The surface covered by the binder, an antibody Fv, consisted mainly of loops, with adjoining strands and a short stretch of helix, and mixed charged side chains with hydrophobic ones. It belonged to a YdhG-like domain-containing protein from Trueperella.

Target sequence: MEAQTRLDPCEVVDRFPAELQADARALYGLLKSVTGHEAVMWGPSVIGFGEKVPVCVDESSPDGFEIGFSRRGTKLVLVLRRYSEYYAPILARLGSVPFGRNAIVLPAFDELDESVLRELIETAWEDRTRAD

Starting design: VH: QITLKESGPTLVKPTQTLTLTCTVSGFRLSKYDVNWIRQPPGKALEWLGVIKPSSKTKYNAAFMSRLTITKDNSKNQVVLTMNNMDPVDTATYYCARDEKIFIFIMIAYWGQGTLVTVSS VL: DIQMTQSPSSLSASVGDRVTITCKASQDSADFKAWYQQKPGKAPKLLIYDITIRKTGVPDRFSGSGYGTDFTFTISSLQPEDIATYFCQQEYGGKLTFGQGTKLEIK

Folding the sequences together gives this model.
């Protein structure tokens, strides 16, 4: 994971494709609401919430933030600390979305159930302190 | 310095079981995935599978019936076992580690590879 | 499972030419895509990740672009040392898929 930068997350979102900006602002608000943190940029592209001190036993997770998002092409991508497959039951209800190891490709917000997305985010945020 | 090195037999007869050992240095197996990838001569790379820090595995469906990946964290070793070898399994076999600072998996560290020939 | 179709399978070009290689995935995994260079007898070397980001030390003549299932790799001005086979790669749910490769030769 890249280091923190001085880029303003709001200015970064303003540079997203216009069709993503409303969804990005909604996702930002949801993450801020669940985490209680303002976002900080990590490298050029990751909008991260919650600063994490690296733990000795789990170096497979991104360092520096607990949960965040980024733009990839025409899609928003939710970035997680744990492996995405850990959340497979929730992901199935979100619409069988594509995912990488620590990242989930979100459909347009009008095509998903926002309550399921909130559940995913809350679950991942609650898991930030678990030792697995 | 991160390194991975494959070792094992270079010649295997058809129907025999291949066992390859990957010895790693510069990182802990309790913290990083290790992948096995092979390349038949003149052909594409084929991802075989991965063993995770938890020791859970994920395999390419084409190989899963005859493929096992295990590890020993204390010995810094990852072991590939592939049953019922056939001449089409002749390939260079690599063990490889991803880069954890990326959002998704890509292979940043490769072993030198070991050519395994399957013939009578 | 996801299939990666890479084209062309081989390509001949002159020093200084612009070279473009394409990959198409059977299923969209957003930008979880990379390009590798492999010289004979050597392990692959990662050049581009996240479709567009050059790994540290990779010359500016190498670039990537694309969206969704279609993405491209470009060498803006071919150099003699660029003779190699190039592979695309996609990651989906912890599984890796590689393109068939493009063998690049100098005329």
């Amino acid at each position: 994971m890249e280091a923190q930068t001085r880029l303003d997350p709001c200015e970064v979102v303003d540079r997203f494709p216009a069709e993503l900006q409303a969804d990005a602002r909604a996702l930002y608000g949801l993450l801020k609401s669940v985490t209680g943190h303002e976002a900080v940029m990590w490298g050029p592209s990751v909008i991260g919430f919650g600063e994490k001190v690296p733990v000795c036993v789990d170096e497979s997770s991104p360092d520096g933030f607990e949960i965040g998002f980024s733009r990839r092409g025409t899609k928003l991508v939710l970035v997680l600390r744990r492996y995405s497959e850990y959340y497979a039951p929730i992901l199935a209800r979100l619409g069988s979305v594509p995912f990488g190891r620590n990242a989930i490709v979100l459909p347009a917000f009008d095509e998903l159930d926002e309550s399921v997305l909130r559940e995913l985010i809350e679950t991942a945020w609650e898991d930030r302190t678990r030792a697995d | 310095q991160i390194t991975l090195k494959e070792s094992g037999p270079t010649l295997v007869k058809p129907t025999q079981t291949l066992t390859l050992t990957c010895t790693v240095s510069g990182f802990r197996l309790s913290k990083y995935d290790v992948n096995w990838i092979r390349q038949p001569p003149g052909k594409a790379l084929e991802w075989l599978g991965v063993i995770k820090p938890s020791s859970k595995t994920k395999y390419n469906a084409a190989f899963m019936s005859r493929l096992t990946i295990t590890k020993d964290n204390s010995k810094n070793q990852v072991v590939l076992t592939m049953n019922n070898m056939d001449p089409v399994d002749t390939a260079t076999y690599y063990c490889a580690r991803d880069e954890k600072i990326f959002i998704f998996i890509m292979i940043a560290y490769w072993g030198q590879g070991t050519l395994v020939t399957v013939s009578s | 499972d996801i299939q990666m179709t890479q084209s062309p399978s081989s390509l001949s070009a002159s020093v200084g030419d612009r070279v473009t290689i394409t990959c198409k995935a059977s299923q969209d995994s957003a930008d979880f895509k990379a390009w590798y260079q492999q010289k004979p007898g050597k392990a692959p070397k990662l050049l581009i990740y996240d479709i567009t980001i050059r790994k540290t030390g990779v010359p500016d003549r190498f670039s990537g672009s694309g969206y969704g299932t279609d993405f491209t790799f470009t060498i803006s001005s071919l150099q003699p040392e660029d003779i190699a086979t190039y592979f695309c790669q996609q990651e989906y749910g912890g599984k890796l898929t590689f393109g068939q490769g493009t063998k690049l030769e100098i005329k």

All structures and effects on binding were computed, and none was measured. Numbering ran sequentially along each chain rather than following an antibody scheme. Each candidate was compared with its parent, the best design up to that point.

## Candidate 1

Heavy-chain Y32N+D33L ranked far worse than the starting design and was discarded. No reliable pose was obtained. In the parent, heavy-chain Y32 had no stable contact, whereas heavy-chain D33 hydrogen-bonded to target Y83 and formed a salt bridge with target R101. Leucine can supply neither interaction, a plausible cause, although the replacements were not separated.

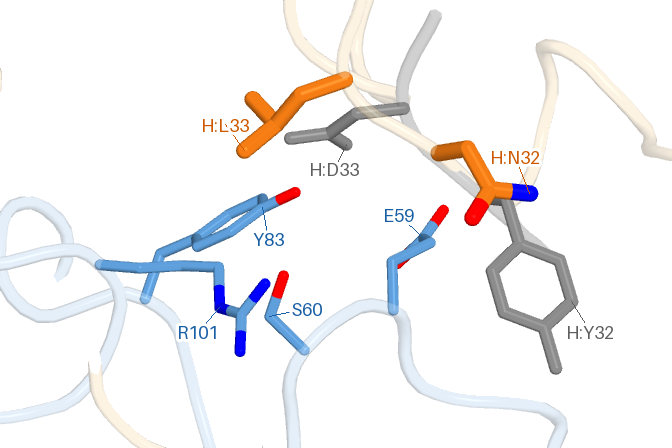
Heavy-chain Y32N+D33L with target E59, S60, Y83 and R101, showing old side chains in gray, new ones in orange and target residues in blue. Dashes in these pictures mark polar contacts in a single prediction; only those that persist from model to model count as bonds in the text.

## Candidate 2

Heavy-chain S54N+F102R with light-chain G93N was predicted to bind better and became the parent. Where phenylalanine had made no lasting contact, heavy-chain R102 formed a salt bridge with target D63, hydrogen-bonded to the backbone of target F65, E66 and L80, and paired its own backbone with target N102. Arginine's long, positive side chain appeared well suited to this cluster of acceptors.

Heavy-chain N54 gained a hydrogen bond to target Y86 and contact with target D132. Light-chain N93 kept glycine's backbone bond to target F99 and added side-chain bonding and packing there. Any of these replacements could have contributed.

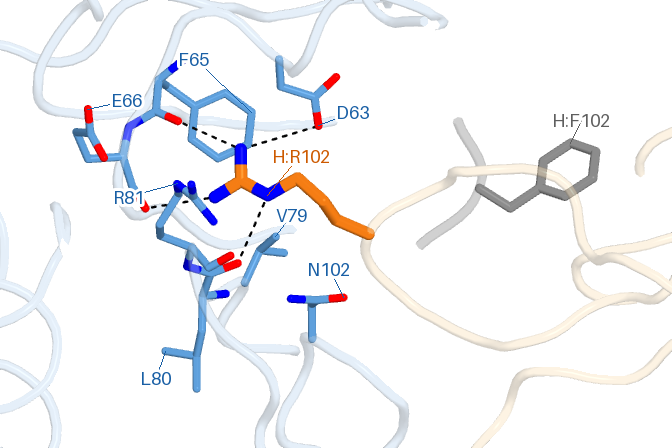
Heavy-chain F102R with target D63, F65, E66, L80 and N102, the old binder superposed on the new pose.

## Candidate 3

Heavy-chain D98E+R102K+F104Y scored far below the parent, which was retained. The complex could not be modelled with confidence. Though conservative, the replacements may have upset precise geometry: glutamate lengthened the side chain paired with target R101, and lysine lacked arginine's spread of hydrogen-bond donors. Heavy-chain F104 had only grazed target R101.

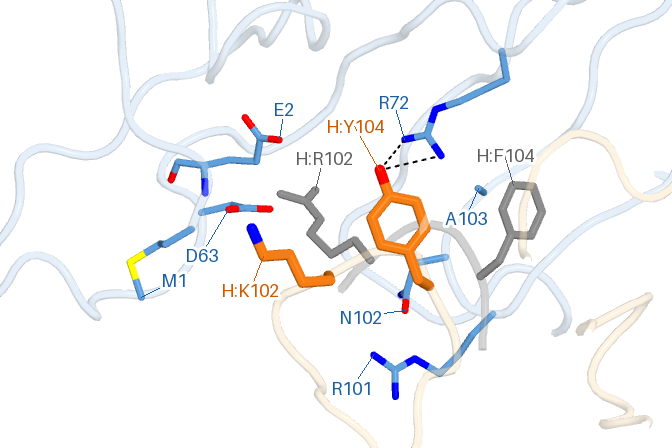
Heavy-chain R102K+F104Y with target D63, R72, R101 and N102.

## Candidate 4

Combining heavy-chain R102L with light-chain E91M gave a far worse ranking, and neither was kept. The Fv's placement became uncertain. Leucine could not reproduce arginine's polar network, and methionine could not readily replace the glutamate's hydrogen bond to the backbone of target R101. Either loss may have mattered.

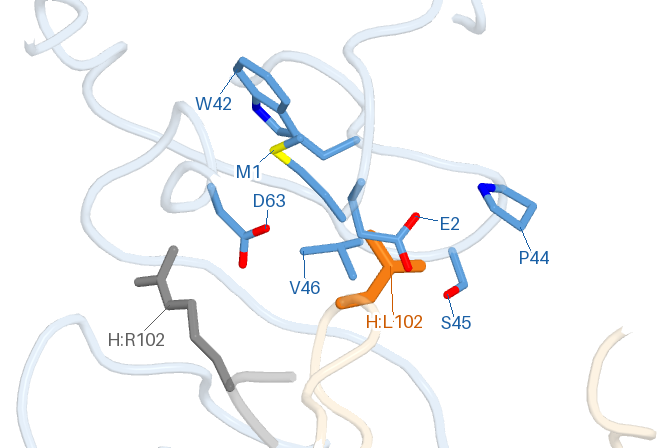
Heavy-chain R102L superposed on the parent's pose, with target M1, W42, P44 and D63.

## Candidate 5

Heavy-chain K31D+I101N underperformed in silico and was dropped. Heavy-chain K31 had brushed target E59; aspartate made no persistent contact and may have been repelled. Heavy-chain N101 preserved the backbone hydrogen bond to target R101. Elsewhere, heavy-chain K58 lost its salt bridge with target E85, and packing against target Y83 and D63 diminished.

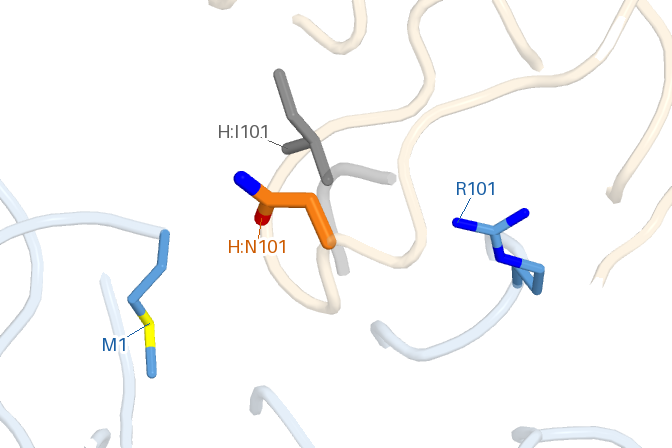
Heavy-chain I101N with target M1 and R101.

## Candidate 6

Predicted binding was far worse for heavy-chain R28S+K52L+R102P, so the parent stood. No dependable pose emerged. The replaced side chains had formed salt bridges with target E59, E85 and D63, respectively, suggesting a broad loss of charge complementarity. Proline may also have distorted CDR-H3.

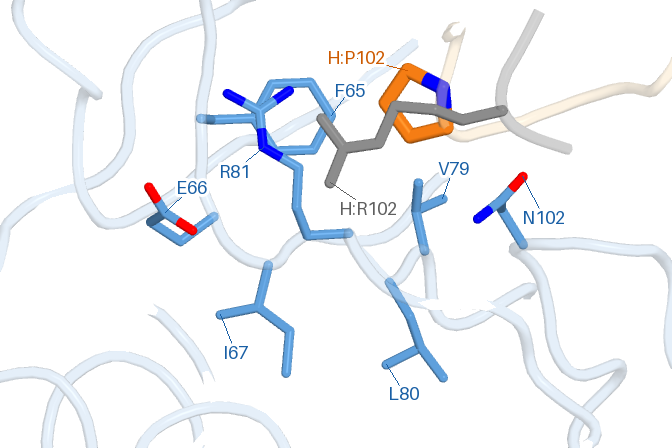
Heavy-chain R102P with target F65, E66, L80, R81 and N102.

## Candidate 7

Heavy-chain K52V+E99Y+R102N ranked worse and was set aside. Heavy-chain V52 still lay against target Y83 but could not pair with target E85, and heavy-chain Y99 lost the backbone bond to target R101. Heavy-chain N102 only skimmed target R101 and N102. Although polar, asparagine was probably too short to reach arginine's partners, and it carried no charge.

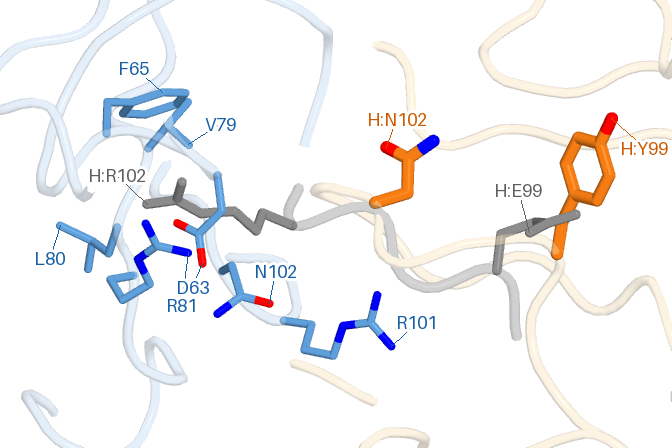
Heavy-chain E99Y+R102N with target D63, F65, L80, R101 and N102.

## Candidate 8

Heavy-chain Y32N+I105R scored above the parent and was carried forward. Asparagine gave up tyrosine's marginal contacts with target E59 and S60, while arginine rested against target R101 as isoleucine had. Backbone pairing with target N102 shifted from heavy-chain R102 to heavy-chain I103. These contacts did not clearly explain the gain. Tolerance of heavy-chain Y32N here suggested that heavy-chain D33L had been the liability in candidate 1.

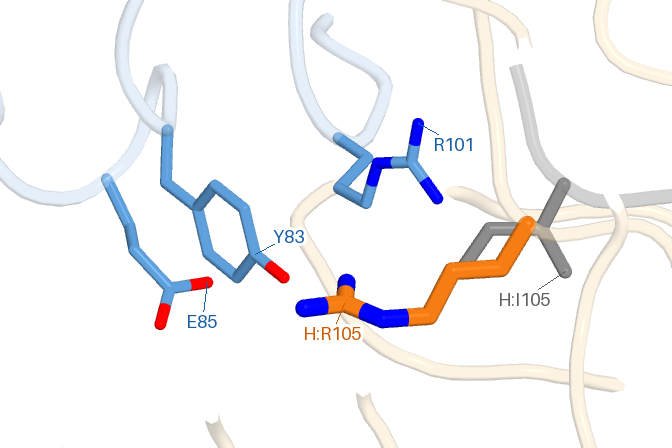
Heavy-chain I105R with target Y83, E85 and R101.

## Candidate 9

Heavy-chain K52L+R105N was predicted to bind worse and was not adopted. Leucine retained packing against target Y83 and E85 but lost the salt bridge, and asparagine scarcely reached target R101. Heavy-chain N54 also lost its hydrogen bond to target Y86. Heavy-chain K58 paired with target E85 instead, apparently without compensating fully.

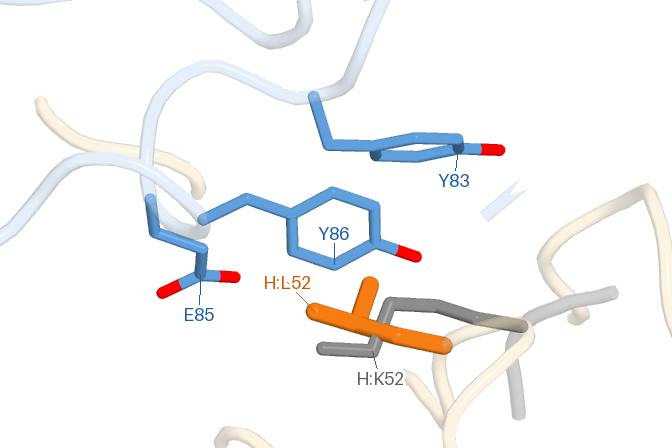
Heavy-chain K52L with target Y83, E85 and Y86.

## Candidate 10

With heavy-chain D33I+P53L+R102Y, the design fell far below the parent and was rejected. Its binding mode was unresolved. Isoleucine could not maintain aspartate's hydrogen bond to target Y83, leucine replaced a proline seated against target Y83 and D132, and tyrosine offered no charge for target D63. Their separate effects could not be assigned.

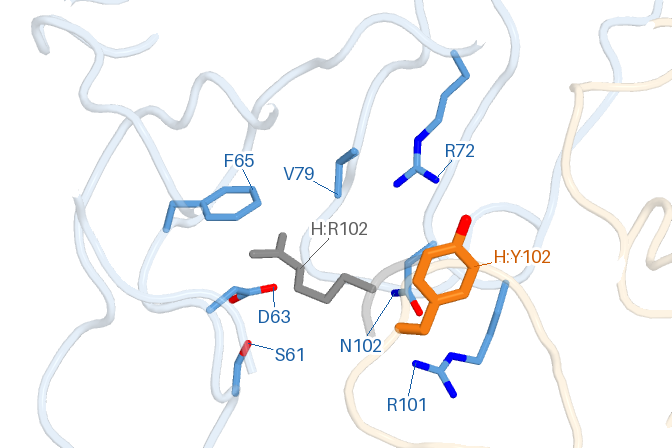
Heavy-chain R102Y superposed on the parent's pose, with target D63, F65, V79 and N102.

## Candidate 11

Light-chain D31G+Y92L outperformed the parent in silico and replaced it. Glycine relinquished aspartate's contact with target R72, and leucine took over tyrosine's packing against target P98. An aliphatic side chain thus seemed sufficient beside this proline, but the contacts gave no evident reason for the improvement.

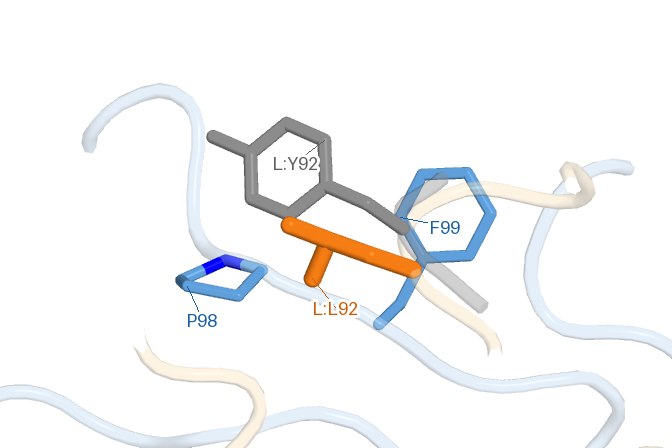
Light-chain Y92L with target P98 and F99.

## Candidate 12

Heavy-chain P53S with light-chain F32W scored below the parent, which stayed in place. Serine exchanged proline's packing against target Y83 for hydrogen bonding. Tryptophan kept phenylalanine's contacts with target F99, G100, A103 and V105 but lost target V77, perhaps because the larger ring fitted this nonpolar patch less well. The salt bridge between heavy-chain D98 and target R101 also disappeared.

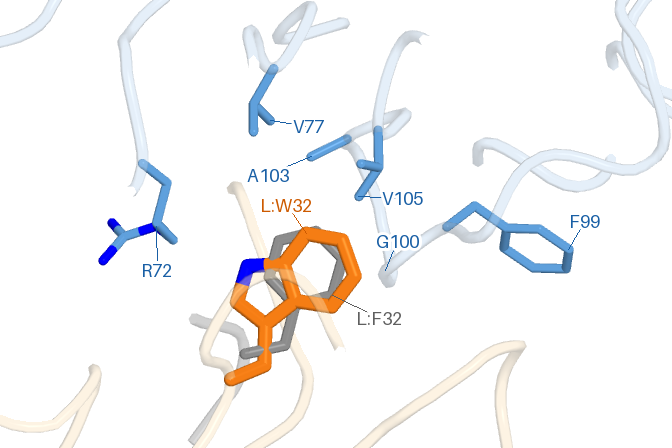
Light-chain F32W with target V77, F99, G100, A103 and V105.

## Candidate 13

Heavy-chain D98T with light-chain S29R+D50S ranked far worse and was discarded. The Fv could not be positioned reliably. Heavy-chain D98 and light-chain D50 had formed salt bridges with target R101 and R72, respectively, and neutral replacements presumably left those charges less well balanced. Light-chain S29 had made only glancing contact with target V105.

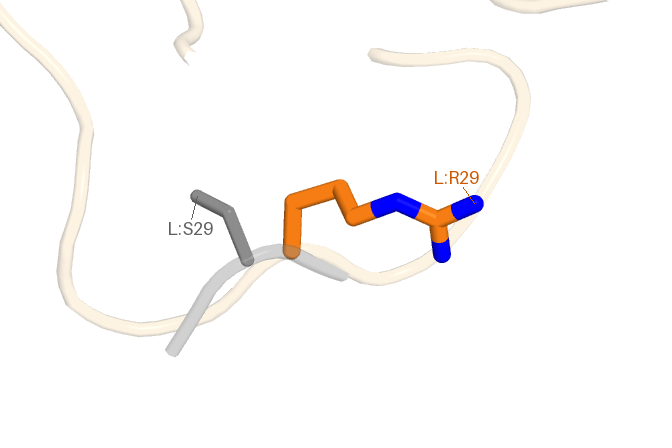
Light-chain S29R superposed on the parent's pose, with no target residue near enough to be drawn.

## Candidate 14

Heavy-chain N54Y+I101L+R105L underperformed in silico, leaving the parent unchanged. Tyrosine lost the hydrogen bond to target Y86, heavy-chain L101 contacted target M1 instead of bonding to target R101, and heavy-chain L105 hardly met target R101. Heavy-chain R102 also lost its salt bridge with target D63, suggesting that nearby replacements had shifted CDR-H3.

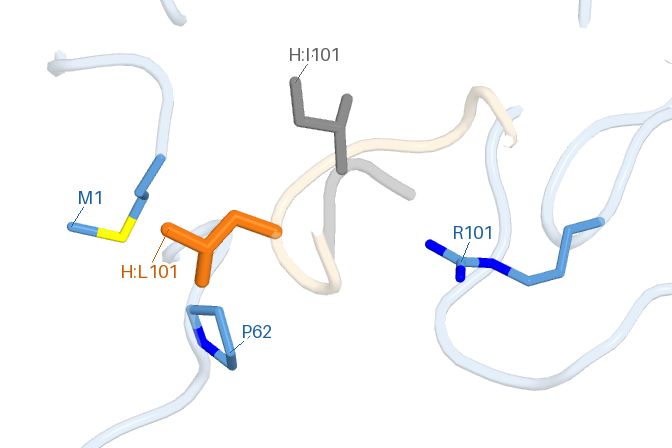
Heavy-chain I101L with target M1, P62 and R101.

## Final design and target preferences

Candidate 11 was the best overall and ranked far better than the start, with a moderately confident predicted interface. It carried heavy-chain Y32N+S54N+F102R+I105R and light-chain D31G+Y92L+G93N.

Final design: VH: QITLKESGPTLVKPTQTLTLTCTVSGFRLSKNDVNWIRQPPGKALEWLGVIKPNSKTKYNAAFMSRLTITKDNSKNQVVLTMNNMDPVDTATYYCARDEKIRIFRMIAYWGQGTLVTVSS VL: DIQMTQSPSSLSASVGDRVTITCKASQDSAGFKAWYQQKPGKAPKLLIYDITIRKTGVPDRFSGSGYGTDFTFTISSLQPEDIATYFCQQELNGKLTFGQGTKLEIK

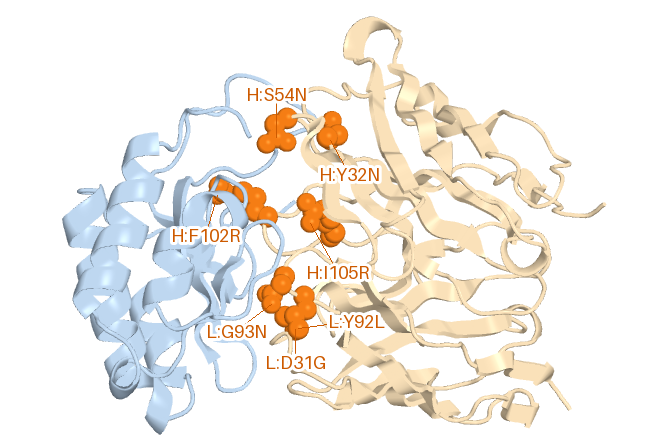
The whole final complex, with the target in pale blue, the binder in pale orange and side chains differing from the start as orange spheres.

Because replacements always came in groups, preferences at single positions remained inferences. The predictions favored arginine at heavy-chain 102, reaching target D63 and nearby backbone; every candidate that replaced it ranked lower. They also favored complementary charges, with heavy-chain R28 and K52 facing target E59 and E85, and heavy-chain D98 and light-chain D50 facing target R101 and R72. Hydrogen-bonding side chains suited heavy-chain 33 and 54, beside target Y83 and Y86, and light-chain 91 and 93, along the target backbone. Nonpolar packing came from light-chain F32 and L92 and heavy-chain P53, while arginine was preferred at heavy-chain 105.

The predictions disfavored combinations that neutralized the salt bridges, put hydrophobic residues at these polar positions, enlarged light-chain F32 or disturbed the backbone bonding between CDR-H3 and target R101.